Side-chain changes in an antibody Fv designed against a DUF3010 family protein

The target is a DUF3010 family protein from Prolixibacteraceae.

Target sequence: MRTCGIEIVNDTALLLCIEKNENGNVEINRLSAKIKLEEPDNSVHVKEFAATIYACLDEINADAIAILKRQSKGQFSAGALSFKIESVIQCYPNKDVRIVAPATVKAFLRKNPIQIQAKYKYQENALNAAHFSMG

Starting Fv, numbered sequentially along each chain: VH: QVQLQQWGAGLLKPSETLSLTCGVYGESVRFQPWSWVRQPPGKRLEWIGEIATPGLATYHPSLKSRVTISLDMSKNQFSLNLTSVTAADTAVYFCARPNVSNSDDIPPWGQGTLVTVSS VL: DIQMTQSPSFVSASVGDRVTITCRASQGIKTYLAWYQQKPGKAPKLVIYAASRLQSGVPSRFSGSGSGTEFTLTISSLQPEDFATYYCQHQDENSSFGQGTKLEIK

A model of the two together, with the target as the first chain:
Amino acid sequence: MRTCGIEIVNDTALLLCIEKNENGNVEINRLSAKIKLEEPDNSVHVKEFAATIYACLDEINADAIAILKRQSKGQFSAGALSFKIESVIQCYPNKDVRIVAPATVKAFLRKNPIQIQAKYKYQENALNAAHFSMG
Amino acid sequence: QVQLQQWGAGLLKPSETLSLTCGVYGESVRFQPWSWVRQPPGKRLEWIGEIATPGLATYHPSLKSRVTISLDMSKNQFSLNLTSVTAADTAVYFCARPNVSNSDDIPPWGQGTLVTVSS
Amino acid sequence: DIQMTQSPSFVSASVGDRVTITCRASQGIKTYLAWYQQKPGKAPKLVIYAASRLQSGVPSRFSGSGSGTEFTLTISSLQPEDFATYYCQHQDENSSFGQGTKLEIK
């Protein structure tokens, strides 16, 4: 079983993939990517961003894809650009893309501690979403 | 199995531009990051920078004004340009895939290229 | 920038000895630290990642520990093939290496 967790920060989407091996152990695989939406008011760049994300998701071929939900309101709300990126990813045609709440992921992790660590600090949240999606 | 092979000119004069290319075999370069590291003779490893996608590269602050790392999806390659070289830039240069997995795969490094800047 | 400082700069030891190398980060980096082994004329080889996780194919005599700002690499029973220079590296976007520790076999 393979799952893909996605964190969106500002103009960048981070995809991180984990999979369960034949022994039932969970591993972070090589299929990770950071993809930036460069000129968000330019439709050519938005289309290129979408094509790049979809090619990554096609090659990952995960059983579950989850985006970690961002706050839309409040002191720590995400900027409008991150919601644009979320929408583009939700339009992925070949598999369902779920939005998962950080509080739900956090509660799951307290009961189901992750046994692996991200290789890079910036991957932590995407790893948590991917682990949550593995059940 | 992923392999990295690197090429480019190894002998430069001061003020020239160092240009190295790394070919990625067995994996798509779209799955990143990809990095460059150098090692002056007899000295420590120095991280130069890494690239995720076009327009998303990070560099060591001491080199930032002179360095560009680029990625070519169509050729499955990434490259290093370092402008205005001096003797201090003489080093073995390595391309590498940073370890982003905990599978049995060995994180690949290129074979290394000695770049000498003559006086 | 986060600076990585290694100590000692050199270790001279005999086969069978226990060797410990230390790495300190200028700021807290949780467990985002790797240890590399480099032999002369070769590219570095990953030994430990995430401060304490053994890379596949690395002998179990290697171990890593620490979190925050202080980290150690331990070789529990030194073998002749362990002669090398060892580097720590912060595993983040603005990565940096320690200055290295050269391990010499007596």

All structures and effects on binding are a model's predictions, not measurements.

Round 1 introduces VH Phe31Leu, Pro98Trp and Ser101Phe. Carrying these changes, the binder is predicted to bind less well than the starting design, the first incumbent. VH Phe31 in CDR-H1 spans target Leu31, Ser32, Cys56, Glu59 and Ile60, whereas the smaller leucine reaches only Cys56 and Glu59. The new CDR-H3 aromatics meet target Lys119 but give up packing on Asn29, Arg30 and Tyr120. Reduced surface coverage may explain the decline.

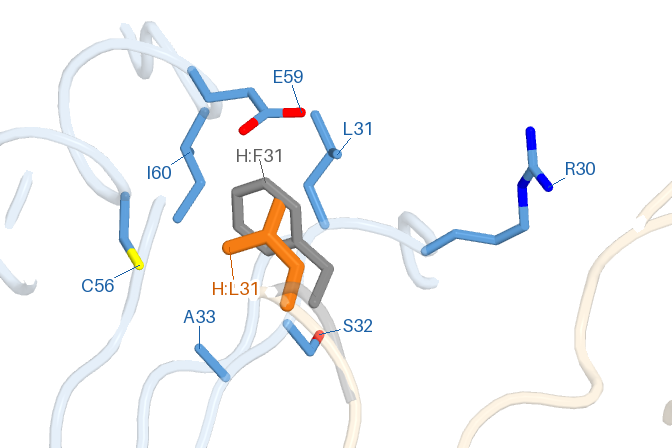
VH Phe31Leu near target Leu31, Ser32, Cys56, Glu59 and Ile60, with the old side chain gray, the new orange and the target blue. Throughout, dashed lines are the polar contacts of just the one model drawn; the text counts only contacts that most of the models share.

Round 2 combines VH Gln32Leu and Ser103Ala with VL Tyr32Lys. In their presence, predicted binding is diminished. VH Leu32 cannot reproduce the glutamine's hydrogen bond to the target's Lys34 backbone. In CDR-L1, lysine forfeits the tyrosine's packing along target Lys119–Lys121 and its hydrogen bond to Glu124. VH position 103 stays peripheral, and the pose shifts.

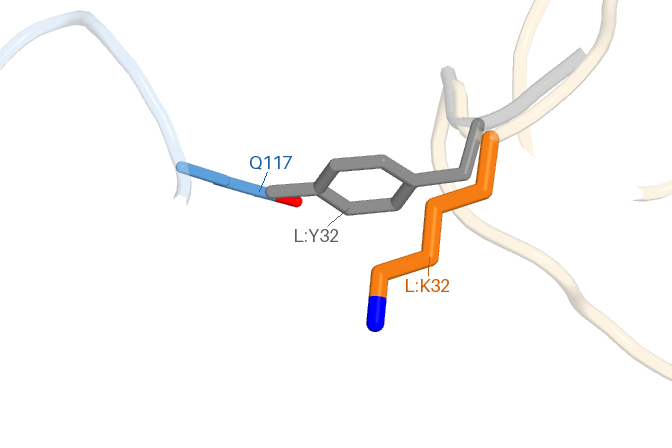
VL Tyr32Lys near target Gln117, with the old binder laid onto the new pose.

In round 3, the VH Asp105Val, VL Gln91Arg variant shows improved predicted binding and becomes the incumbent. Valine gives up the aspartate's contact with target Arg30, while the CDR-L3 arginine, like the glutamine before it, only grazes target Lys119 and Tyr120. These contacts do not explain the gain.

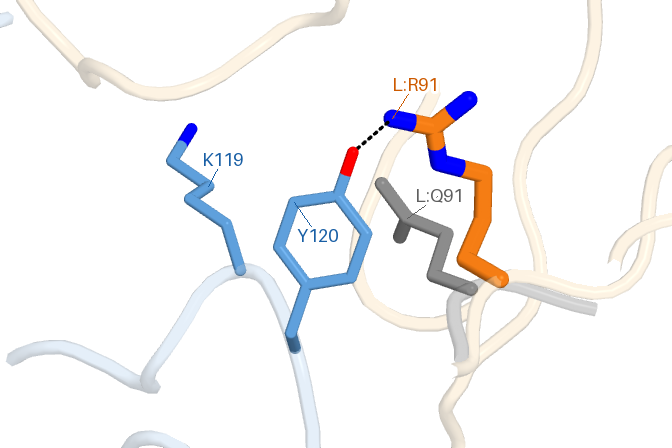
VL Gln91Arg near target Lys119 and Tyr120.

Carrying VH Gly55Ala, VH Ser101Thr and VL Tyr32Trp in round 4, the binder is predicted to be greatly impaired relative to the incumbent. The alanine reaches target Glu38, the threonine adds contacts with Ile28 and Arg30, and the tryptophan extends over Gln117 and Ala118. However, the hydrogen bond to target Glu124 disappears, suggesting that broader contact may not replace a well-placed hydroxyl.

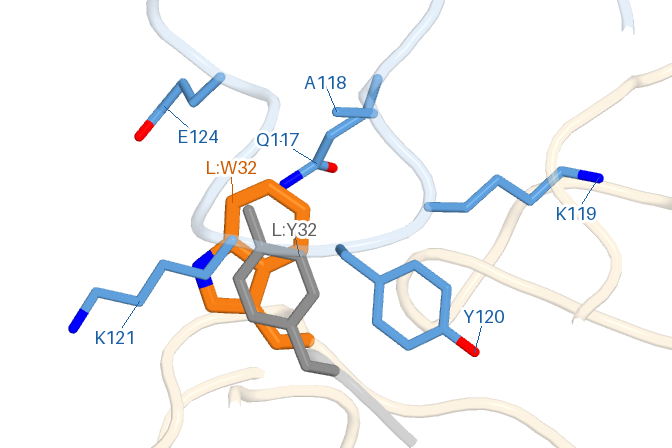
VL Tyr32Trp beside target Gln117–Lys121 and Glu124.

Round 5 brings VH Leu56Asp, VH Asn99His and VL Thr31Val, and modelled binding is diminished. The CDR-H2 aspartate loses the leucine's packing on target Lys34 and forms no salt bridge in return. The histidine gains a hydrogen bond to target Gln123, but the valine, lacking a hydroxyl, loses one to Gln117. VH Asn102 also loses its backbone pairing with target Ile28.

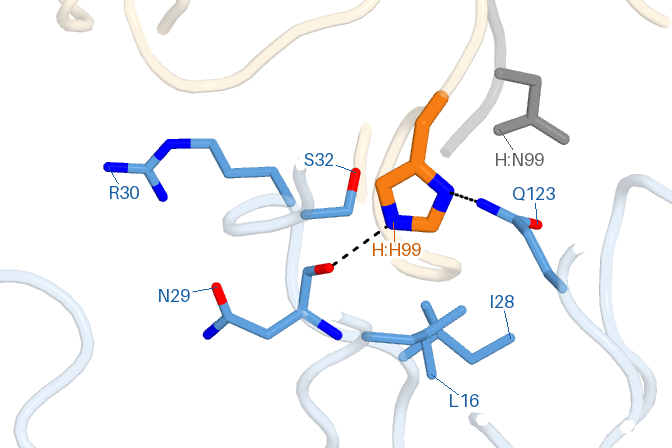
VH Asn99His near target Ile28, Arg30 and Gln123, with the old binder laid onto the new pose.

In round 6, the variant with VH Pro33Met, VH Glu50Asn and VL Asp92Tyr shows sharply reduced predicted binding. No reliable pose emerges, so the cause is uncertain. In the incumbent, the proline rests on target Tyr120, the glutamate lies at its edge, and the aspartate contacts Lys121. Removing acidic groups near this lysine-bearing segment may contribute.

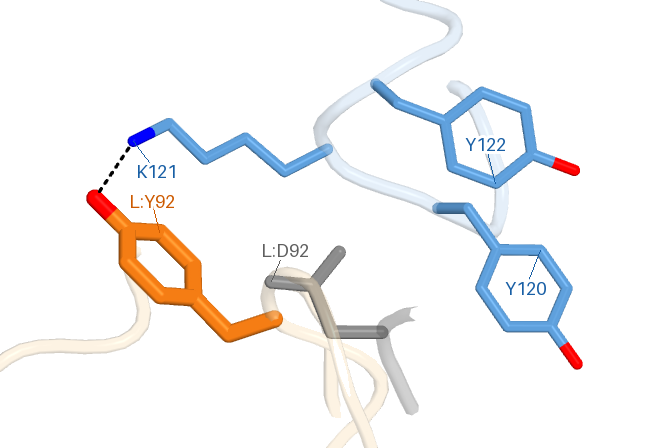
VL Asp92Tyr near target Tyr120, Lys121 and Tyr122.

With VL Tyr32Phe and Glu93Asp in round 7, the binder is predicted to be weaker than the incumbent. Phenylalanine preserves the ring's packing but cannot hydrogen-bond to target Glu124. The shorter aspartate trades contact with target Tyr122 for a salt bridge to Lys34. The hydroxyl again seems useful, although its effect is not isolated.

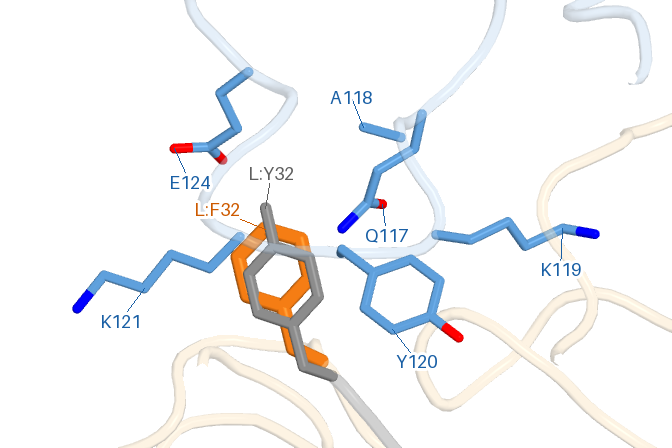
VL Tyr32Phe beside target Lys119–Lys121 and Glu124.

In the presence of VH Leu56Tyr and Asn102Lys in round 8, predicted binding falls steeply. The tyrosine keeps target Lys34 but exchanges Lys36 for Thr12. The lysine abandons the asparagine's packing on target Glu27 and hydrogen bonds to the Ile28 backbone, perhaps repelled by nearby Lys119. VH Arg30 also loses its salt bridge to target Glu59.

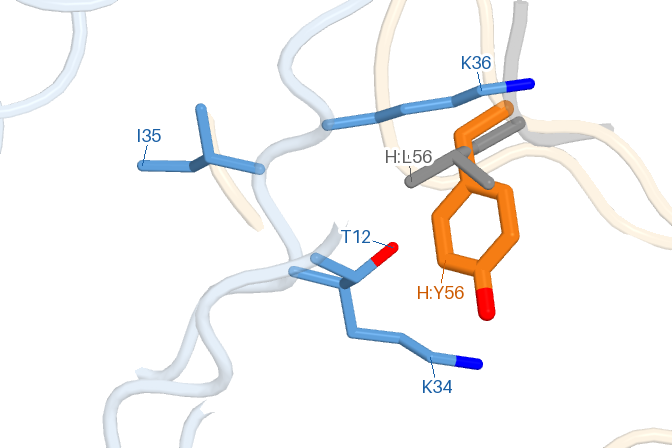
VH Leu56Tyr near target Thr12, Lys34 and Lys36.

In round 9, the variant with VH Val29Phe, VH Asn102Asp and VL Tyr49Trp shows greatly improved predicted binding and becomes the incumbent. Similar in shape to asparagine, the aspartate retains the contacts with target Glu27 and Ile28 and adds a salt bridge to Lys119. The framework tryptophan keeps target Lys119 and adds Gln117. VH position 29 makes no stable contact before or after, although VH Phe31 now pairs with the target's Lys34 backbone. The salt bridge is a plausible source of the gain, but the three changes cannot be separated.

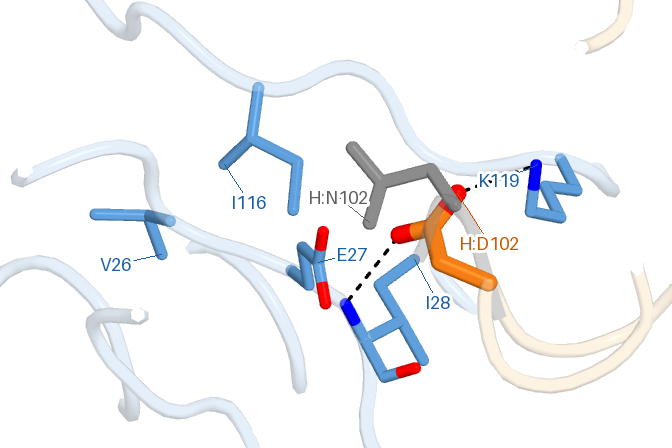
VH Asn102Asp beside target Glu27, Ile28 and Lys119.

Carrying VH Ala52Ser, Val100Ile and Val105Asp in round 10, the binder is essentially unchanged in predicted binding, and the incumbent stays. The serine adds a hydrogen bond to the target's Lys34 backbone. Isoleucine reproduces the valine's contacts with target Tyr120 and Gln123, and neither residue at VH position 105 engages the target steadily.

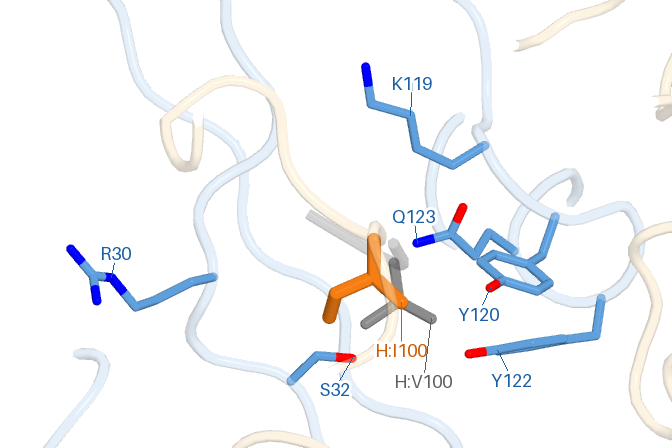
VH Val100Ile near target Tyr120 and Gln123.

Round 11 introduces VH Phe31Met, VH Ser101Asn and VL Tyr32Asp, and modelled binding is severely diminished. With no dependable pose, only the former contacts offer clues. The phenylalanine packs on target Ile35, Thr52 and Cys56, the serine on Ile28, and the tyrosine around Tyr120. Losing both rings probably costs packing, and aspartate may repel target Glu124.

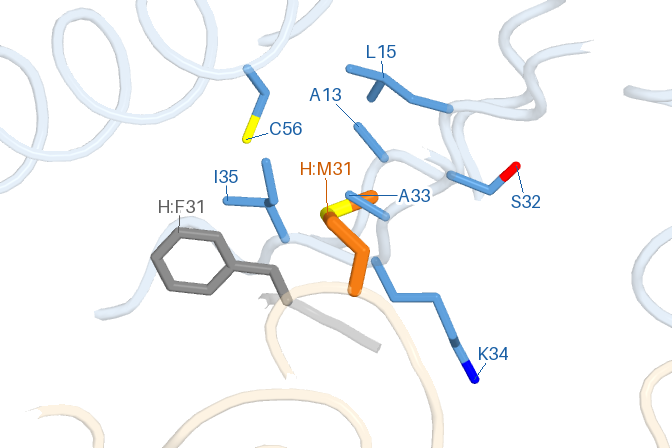
VH Phe31Met near target Lys34, Ile35 and Cys56, with the variant laid onto the earlier design's pose.

In round 12, the VL Tyr32Leu, Trp49Ser, Arg53Tyr variant shows greatly reduced predicted binding. Again the pose is unresolved. The changes remove the rings covering target Gln117–Lys121 and the hydroxyl that bonds to Glu124, which seems more consequential than replacing an arginine that only brushes Gln115 and Gln117.

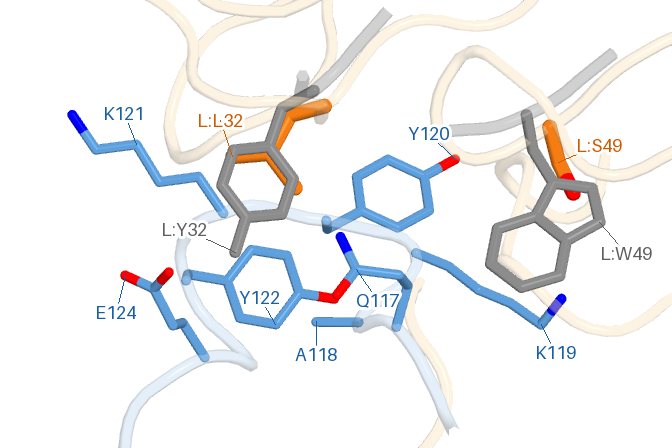
VL Tyr32Leu and Trp49Ser near target Gln117–Tyr122 and Glu124, with the variant laid onto the earlier design's pose.

With VH Arg97Gln, VL Lys30Tyr and VL Arg53Thr in round 13, the binder is predicted to be far weaker than the incumbent. Neither arginine has substantial target contact, and nor do their replacements. The clearest loss is the salt bridge from VL Lys30 to target Glu124, which neutral tyrosine cannot supply. CDR-H2 also loses contacts with target Lys34 and Lys36.

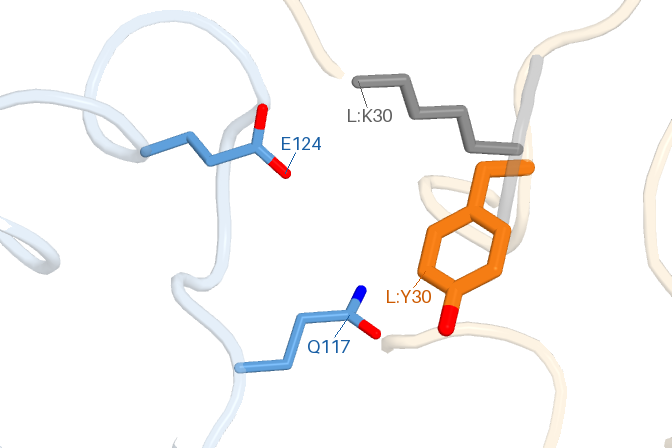
VL Lys30Tyr near target Gln117 and Glu124.

In the presence of VH Pro33Ile, VH Ala52Ser and VL Trp49Tyr in round 14, predicted binding is enhanced, and this design becomes the incumbent. The isoleucine gives up the proline's contact with target Lys34, while the serine both packs on that residue and hydrogen-bonds to its backbone. The restored tyrosine releases target Gln117 but keeps Lys119. VH Phe31 shifts to pair with target Ser32 and reach Ala55 and Glu59. Since the serine also appears in the neutral round 10, the gain may depend on the combination.

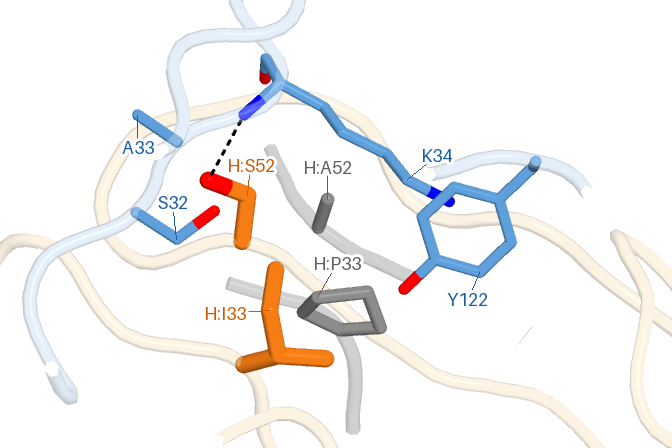
VH Ala52Ser and Pro33Ile near target Ser32–Lys34 and Tyr122.

In round 15, the variant with VH Asn99Trp, VL Tyr49Ala and VL Asp92Glu shows much reduced predicted binding. The glutamate gains a salt bridge to target Lys121 but loses the aspartate's hydrogen bond to the Tyr122 backbone. Alanine is too short to reach target Lys119, and tryptophan, like asparagine, remains marginal near Tyr120. CDR-H1 also loses its backbone pairing with target Ser32.

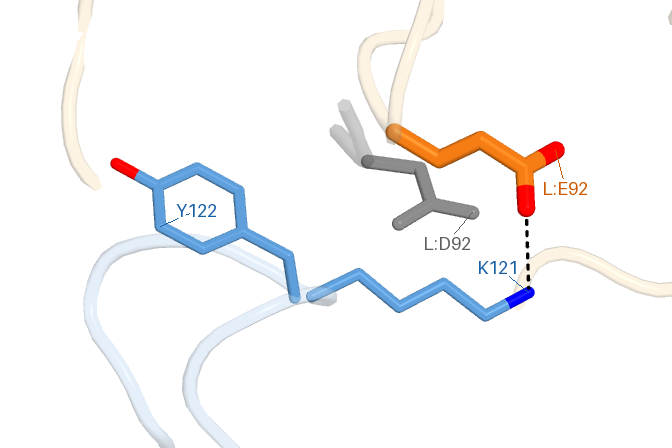
VL Asp92Glu beside target Lys121 and Tyr122.

The best design is that of round 14, with a confidently modelled interface and far better predicted binding than the start. It carries VH Val29Phe, Pro33Ile, Ala52Ser, Asn102Asp and Asp105Val, together with VL Gln91Arg.

Final Fv: VH: QVQLQQWGAGLLKPSETLSLTCGVYGESFRFQIWSWVRQPPGKRLEWIGEISTPGLATYHPSLKSRVTISLDMSKNQFSLNLTSVTAADTAVYFCARPNVSDSDVIPPWGQGTLVTVSS VL: DIQMTQSPSFVSASVGDRVTITCRASQGIKTYLAWYQQKPGKAPKLVIYAASRLQSGVPSRFSGSGSGTEFTLTISSLQPEDFATYYCQHRDENSSFGQGTKLEIK

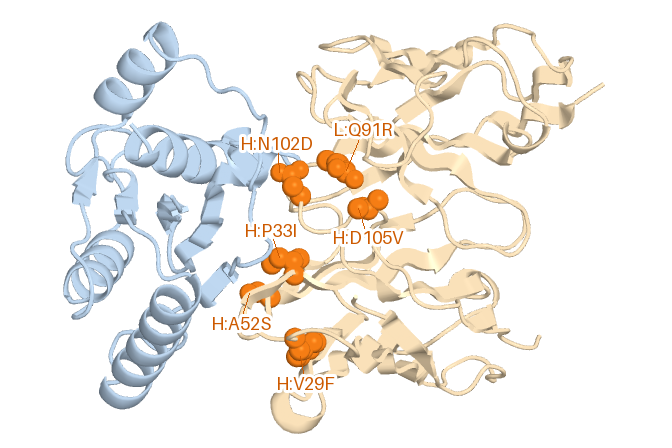
The final complex, with the target pale blue, the binder pale orange and side chains that differ from the start as orange spheres.

Although no change is tested alone, the predictions favor a consistent pattern. Along target Gln117–Glu124, they favor tyrosine at VL 32 for packing and hydrogen bonding, lysine at VL 30 to pair with Glu124, an aromatic ring at VL 49 against Lys119, and aspartate at VL 92 beside Lys121 and Tyr122. Between target Ile28 and Lys119, they favor aspartate at VH 102, with a small serine at VH 101. The target helix bearing Cys56 and Glu59 suits phenylalanine at VH 31 and arginine at VH 30, while the Lys34 strand suits leucine at VH 56 and accommodates serine at VH 52. The predictions argue against removing these rings, placing a positive charge at VH 102, or trading established hydrogen bonds for bulk.